Interviewer: What surface of the target does the binder cover?

Designer: It covers a patch of strands and neighbouring loops on a glyoxalase/bleomycin resistance protein/dioxygenase from Acidobacteriaceae. The binder is a nanobody of 123 residues. All structures and binding effects here are computed, with nothing measured experimentally.

Interviewer: The target sequence is: MQLPFVHVELNTKDLEKTKAFYGELCGWEFNDATTEMGPYTTFLQGTLPSGGITTILDAPSPWLPYIGVEDIQAATDKAASLGANVFLRGHEVANVGWLSLLFDPNGTMVGLFQPVKM

The starting nanobody is: QVQLQESGGGLVQAGGSLRVSCAASGRLSRHYLMAWFRQAPGKEREFLAAMFSSGFPGYGDSVRGRFTISRDYAKNSVDLQLDGLRPEDTAVYYCAAADLSYSYIGLNNFDYWGQGTQVTVSS

The two are predicted to dock like this:
Amino acid sequence: MQLPFVHVELNTKDLEKTKAFYGELCGWEFNDATTEMGPYTTFLQGTLPSGGITTILDAPSPWLPYIGVEDIQAATDKAASLGANVFLRGHEVANVGWLSLLFDPNGTMVGLFQPVKM
Amino acid sequence: QVQLQESGGGLVQAGGSLRVSCAASGRLSRHYLMAWFRQAPGKEREFLAAMFSSGFPGYGDSVRGRFTISRDYAKNSVDLQLDGLRPEDTAVYYCAAADLSYSYIGLNNFDYWGQGTQVTVSS
């Protein structure tokens, strides 16, 4: 079974400049929220993949894709066995789900995400 | 430009603890990733932990729960507390830094490396 991308995320050092650029380029509407990990801005809510913007790394990044998984721990274990370096394992985001952040065998960052059940 | 210097290595008994420190000199930008790796003879370099300039940390699975990365803003250093040491933790421990003003976030994009500090764990 092929696993889908479910979310894309951008880290930025300047949230308002980022929102202005993508708002004008793409017509995205932004929703600013606060999570346990700090401020988080969403867009394309209800689509697959959805989008998010955060400043938690305080550094520009490429777009970070999240692959949807059914079992975050099993998927993270499989990624590690395939040569990934785990950076963050199965971090719970209350009422949203669990995520892992990985570096694949070539050093590229990718996320895994297990949504909460209904 | 940027020079990294590790310190705090040495000989310790199994079950013991050490703190290794990575001091940076020169002009590292405000946006960086600093990481700790280790390499034992005949083995590949292993990722241990990393911290973004924001203070956000991450850990490799082999050391999760035993090692703790932290930042000393006054010393401009990133430290790794090594607890519960085992003989298989014996290695040269390396500090690395990437300047994220010019580089992608990634484990293959480190611009600066220290010379390493030896940690030896006796049984």

How do they meet?

Designer: Numbering runs sequentially along each chain, without an antibody scheme. The binder's CDR1 loop lies near target Asp58, CDR2 covers target Leu57 and Phe87, and CDR3 reaches target Phe103 and the turn after it. The framework touches target Asn85, Val86 and Arg89.

Interviewer: Does the first step, mutating binder asparagine 108 to serine, compromise recognition of the target?

Designer: Yes, predicted recognition is compromised. Asn108, in CDR3, hydrogen-bonds to the backbone of target Asn106. Serine may be too short to reach, though the variant has no reliable bound structure to confirm that. The starting design remains the running best.

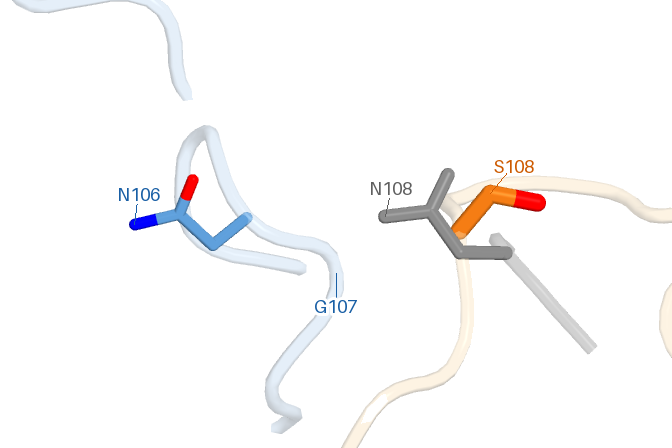
Binder asparagine 108 to serine near target Asn106 and Gly107, with the old side chain gray, the new one orange and target residues blue. Each close-up shows one of several predicted models, with close polar atoms joined by dashes; the discussion ignores those that don't recur across predictions.

Interviewer: How should the phenylalanine 52 to leucine variant rank against the running best?

Designer: Far below it in predicted binding. Phe52, in CDR2, rests against target Leu57 and Phe87, and the variant cannot be placed with confidence. Leucine is also hydrophobic, so I infer that the ring's size and flat face matter.

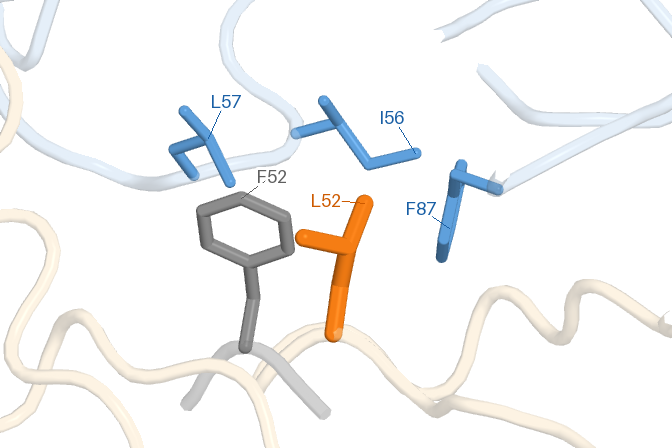
Binder phenylalanine 52 to leucine, with target Ile56, Leu57 and Phe87.

Interviewer: Tighter or looser binding after histidine 31 to tyrosine together with glycine 106 to asparagine?

Designer: Tighter, by prediction. In CDR1, Tyr31 keeps histidine's contacts with target Lys13, Asp58 and Ala59, but loses its hydrogen bond to the Asp58 backbone. In CDR3, Gly106 only grazes target Phe103 and Gly107, whereas the new asparagine lies against Gly107 and hydrogen-bonds to the backbone of the target's own Asn106. Elsewhere, binder Arg30 gains a salt bridge with target Asp58, and binder Arg64 settles against target Arg89.

An amide suits a turn with exposed backbone groups, but neither mutation can take the credit alone. Both are carried forward in the new running best.

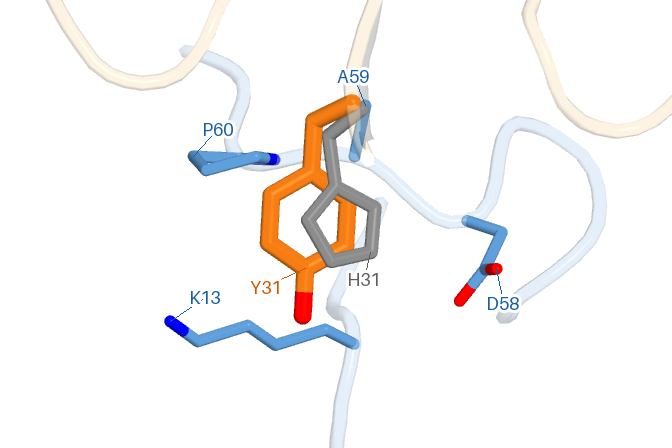
Binder histidine 31 to tyrosine, with target Lys13, Asp58, Ala59 and Pro60.

Interviewer: Does tyrosine 31 to asparagine, with isoleucine 105 to arginine, compromise recognition?

Designer: Yes, severely in the model. Binder Asn31 keeps only target Ala59. In CDR3, Ile105 sits against target Phe103, while arginine merely brushes target Ser61 and Pro62. The contacts just gained by binder Arg30 and Arg64 disappear, and binder Asn108 trades its hydrogen bond to target Asn106 for contact with target Gly107. Both mutations give up packing, so either could be responsible.

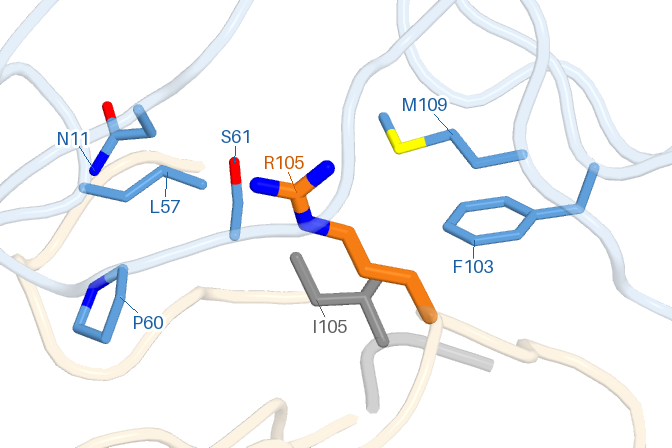
Binder isoleucine 105 to arginine, with target residues including Ser61 and Phe103.

Interviewer: Where does tyrosine 31 to phenylalanine, plus glycine 58 to tyrosine, rank?

Designer: Far below the running best in computed binding, with no trustworthy arrangement of the complex. Binder position 31 loses only a hydroxyl. Gly58, in CDR2, lightly touches target Phe87 and may lack room for a ring, but this step doesn't separate the mutations.

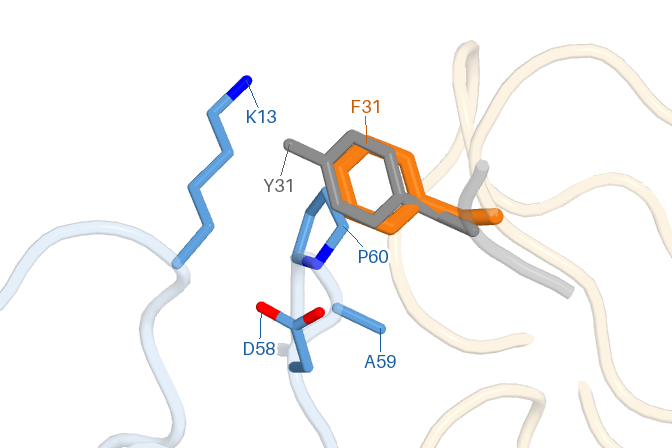
Binder tyrosine 31 to phenylalanine, laid onto the earlier design's pose beside target Lys13, Asp58 and Ala59.

Interviewer: Tighter or looser after tyrosine 31 to glutamine with glycine 58 to tyrosine?

Designer: Much looser, the prediction says, and the binder's placement is uncertain. Glutamine removes the ring lying against target Lys13, Asp58 and Ala59. Binder Tyr58 is common to this step and the previous one, which makes it a suspect without proving the case.

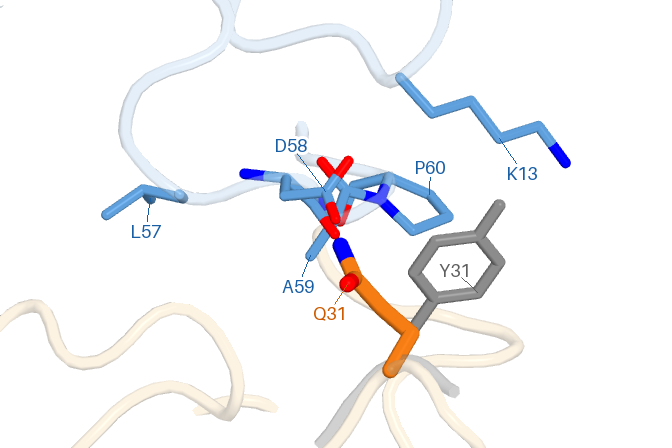
Binder tyrosine 31 to glutamine, overlaid on the earlier pose near target Lys13, Asp58 and Ala59.

Interviewer: Does serine 54 to proline compromise recognition?

Designer: Yes, the predicted loss is large. Ser54, in CDR2, hydrogen-bonds to the backbone of target Ile56 and touches target Leu57. Proline cannot donate a hydrogen bond, and it restricts the loop's shape. Either could matter, but there is no dependable structure to inspect.

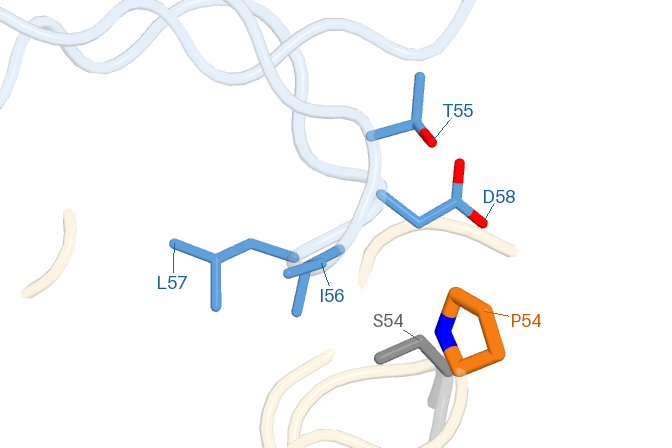
Binder serine 54 to proline, with target Thr55, Ile56, Leu57 and Asp58.

Interviewer: How should tyrosine 31 to glutamine, combined with leucine 100 to tyrosine, be ranked?

Designer: Below the running best for predicted binding. In CDR3, Tyr100 touches target Ala59 just as leucine does, so the larger residue finds no new partner. Binder Gln31 keeps target Ala59 but loses Lys13 and Asp58. That lost packing is a plausible cause, although it isn't isolated.

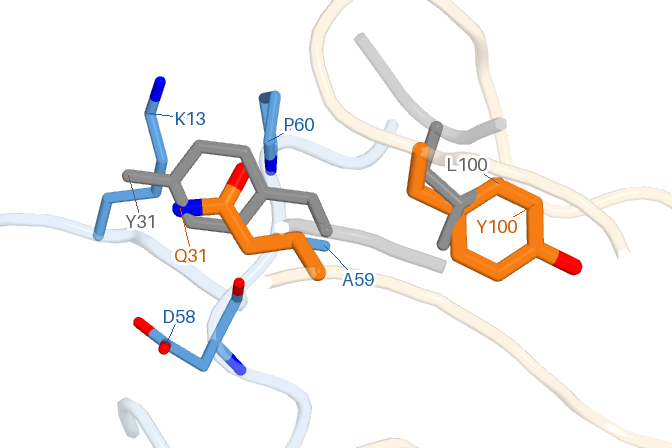
Binder tyrosine 31 to glutamine and leucine 100 to tyrosine, with target Lys13, Asp58, Ala59 and Pro60.

Interviewer: Tighter or looser after glycine 58 to lysine alone?

Designer: Far looser in the model, which finds no convincing bound position. Here a change at binder position 58 is enough by itself. Glycine's faint contact with target Phe87 may mark a spot too cramped for a side chain, or the binder may need glycine's backbone freedom.

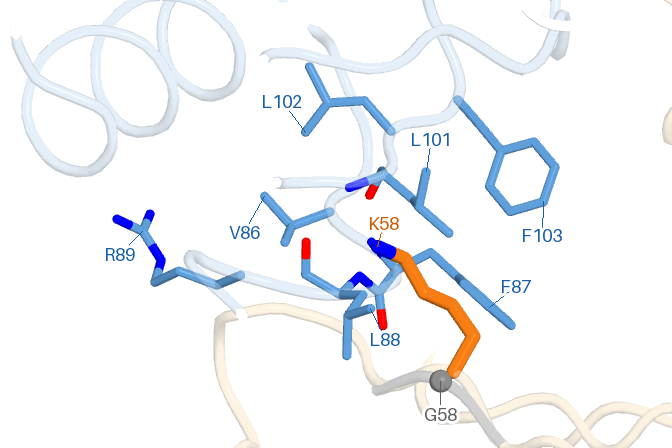
Binder glycine 58 to lysine, laid onto the earlier pose near target Val86, Phe87 and Leu88.

Interviewer: Does changing binder asparagine 106 to leucine and asparagine 108 to leucine compromise recognition?

Designer: Yes, expected recognition falls sharply, and no clear complex emerges. In the running best, both asparagines hydrogen-bond to the backbone of target Asn106, and binder Asn108 also bonds to that of target Pro105. Leucine is similar in size, but its side chain cannot make these bonds, suggesting that this turn prefers polar partners.

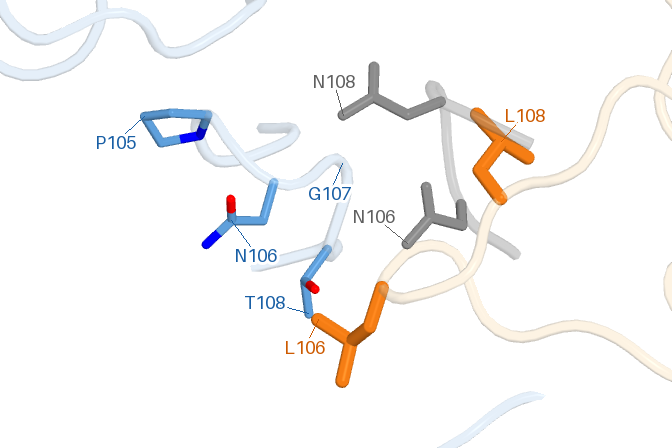
Binder asparagines 106 and 108 to leucine, overlaid on the earlier pose beside target Pro105, Asn106 and Gly107.

Interviewer: How does phenylalanine 52 to leucine rank when made in the current running best?

Designer: Far below it in predicted binding, again without a reliable placement. The mutations at binder positions 31 and 106 apparently cannot make up for removing the ring from target Leu57 and Phe87.

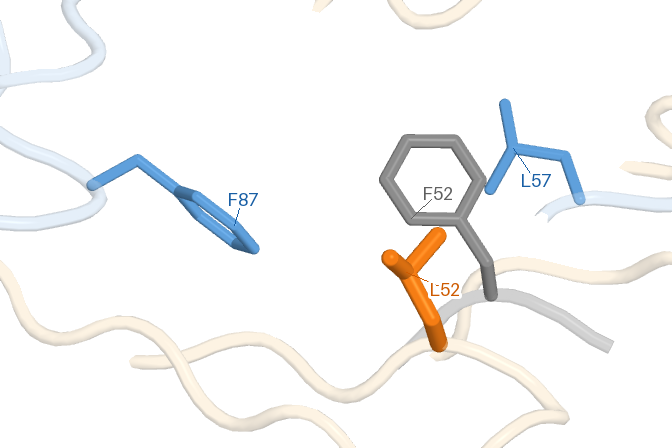
Binder phenylalanine 52 to leucine, with target Leu57 and Phe87.

Interviewer: Tighter or looser after binder phenylalanine 52 to glycine and asparagine 106 to glycine?

Designer: Much looser, as computed, with the binding geometry unresolved. The binder gives up both the ring against target Leu57 and Phe87 and an amide bonded to the target's turn. The starting design accommodates Gly106, so I suspect position 52 more, though both may contribute.

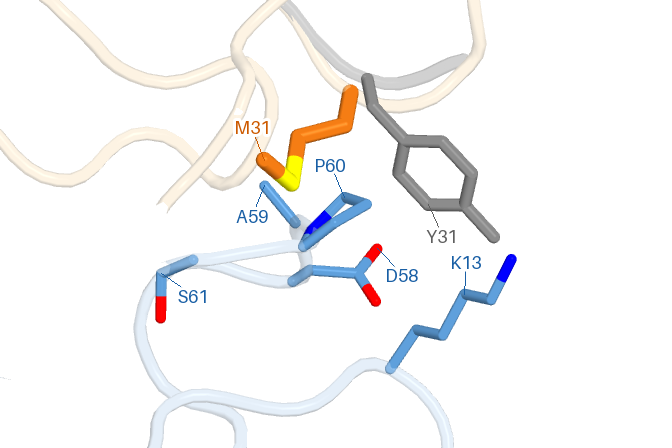
Binder tyrosine 31 to methionine, laid onto the earlier pose near target Lys13, Asp58 and Ala59.

Interviewer: One step belongs just before that double glycine variant: tyrosine 31 to methionine with glycine 58 to valine. Does it compromise recognition?

Designer: Yes, greatly by prediction, against the same running best, and no dependable complex forms in the model. Methionine replaces the ring beside target Lys13, Asp58 and Ala59 with a flexible chain, while valine adds branched bulk near target Phe87. That fits a need for glycine at binder position 58, without isolating it. Neither this variant nor the double glycine one is carried forward.

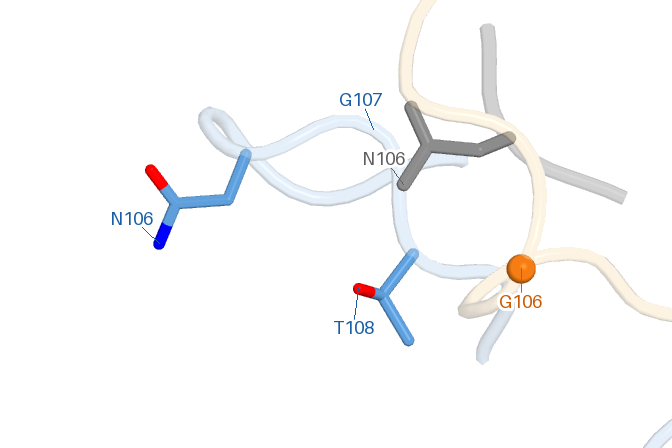
Binder asparagine 106 to glycine, overlaid on the earlier pose beside target Asn106, Gly107 and Thr108.

Interviewer: Where should phenylalanine 52 to methionine rank?

Designer: Far below the running best in modelled binding, with no secure placement. Methionine is flexible and hydrophobic, yet like leucine it fails to stand in for binder Phe52. Target Leu57 and Phe87 seem to favor a broad aromatic partner.

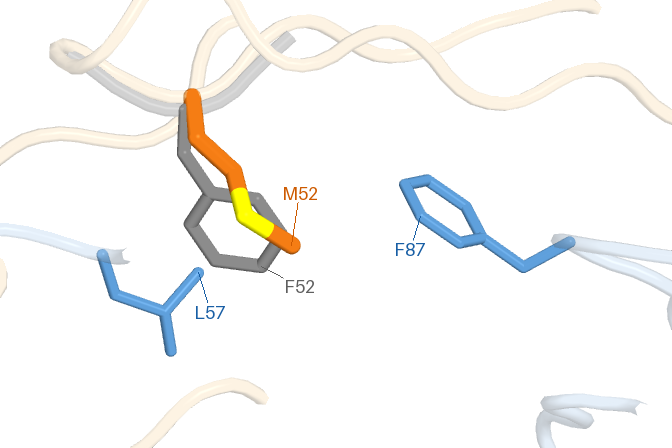
Binder phenylalanine 52 to methionine, with target Leu57 and Phe87.

Interviewer: Tighter or looser after proline 57 to lysine?

Designer: Tighter, by prediction, and this becomes the running best. Either residue at this CDR2 position only skims target Phe87. Neighbouring binder Phe56 gains contact with target Leu101, while binder Arg30 loses its salt bridge to target Asp58 and binder Arg64 stops resting against target Arg89. Removing proline may let the loop settle differently, but the contacts don't clearly explain the gain.

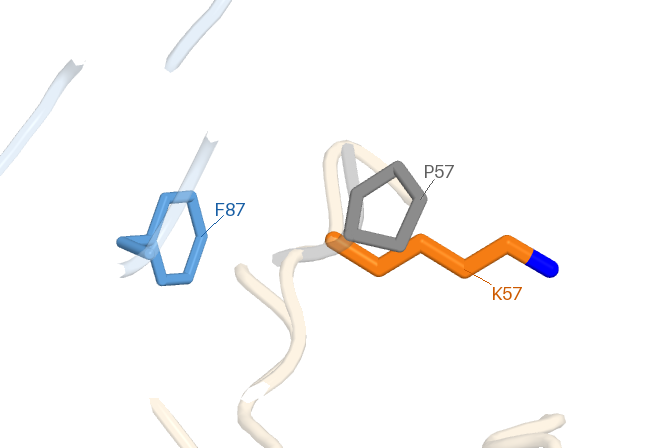
Binder proline 57 to lysine, with target Phe87.

Interviewer: Does serine 54 to tyrosine, with leucine 100 to methionine, compromise recognition?

Designer: Yes, predicted recognition suffers badly, and the bound arrangement is uncertain. Tyrosine probably cannot fit where the small binder Ser54 bonds to the backbone of target Ile56. Methionine might also disturb the contact of binder Leu100 with target Ala59, so the cause stays open.

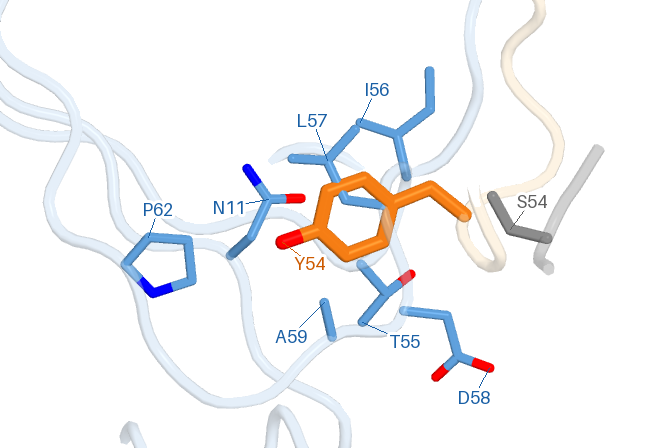
Binder serine 54 to tyrosine, laid onto the earlier pose near target Ile56, Leu57 and Asp58.

Interviewer: Which design is best overall?

Designer: The one carrying histidine 31 to tyrosine, proline 57 to lysine and glycine 106 to asparagine. Its predicted binding is far better than the start's, and its interface is modelled with confidence.

Its sequence is: QVQLQESGGGLVQAGGSLRVSCAASGRLSRYYLMAWFRQAPGKEREFLAAMFSSGFKGYGDSVRGRFTISRDYAKNSVDLQLDGLRPEDTAVYYCAAADLSYSYINLNNFDYWGQGTQVTVSS

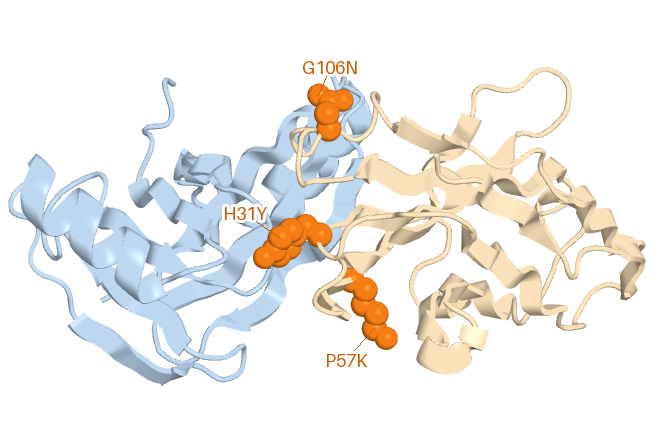
The whole final complex, with the target pale blue, the binder pale orange and side chains that differ from the start as orange spheres.

Interviewer: What does this target want from a binder?

Designer: The predictions favor aromatic cover over target Leu57 and Phe87, supplied by binder Phe52 and Phe56. Nearby, they favor a small hydrogen-bonding serine at binder position 54, lysine over proline at 57, and glycine at 58. They also favor binder Tyr31 against target Lys13 and Asp58, and asparagines at binder positions 106 and 108 to bond with the target's turn, although 31 and 106 are never changed alone.

Binder Ile105 and Leu107 give hydrophobic cover to target Phe103. Binder Tyr59 and Leu107 pair backbone to backbone with target Phe87 and Gly107 respectively, and binder Asp61 forms a salt bridge with target Arg89. For binder positions 56, 59, 61 and 107, the evidence is modelled contacts alone.

On the binder, the predictions argue against losing the ring at 52, adding a side chain at 58, putting proline at 54 or shortening Asn108. Less certainly, since the mutations come in pairs, they also disfavor bulk at 54, arginine at 105 and leucines in place of the amides at 106 and 108.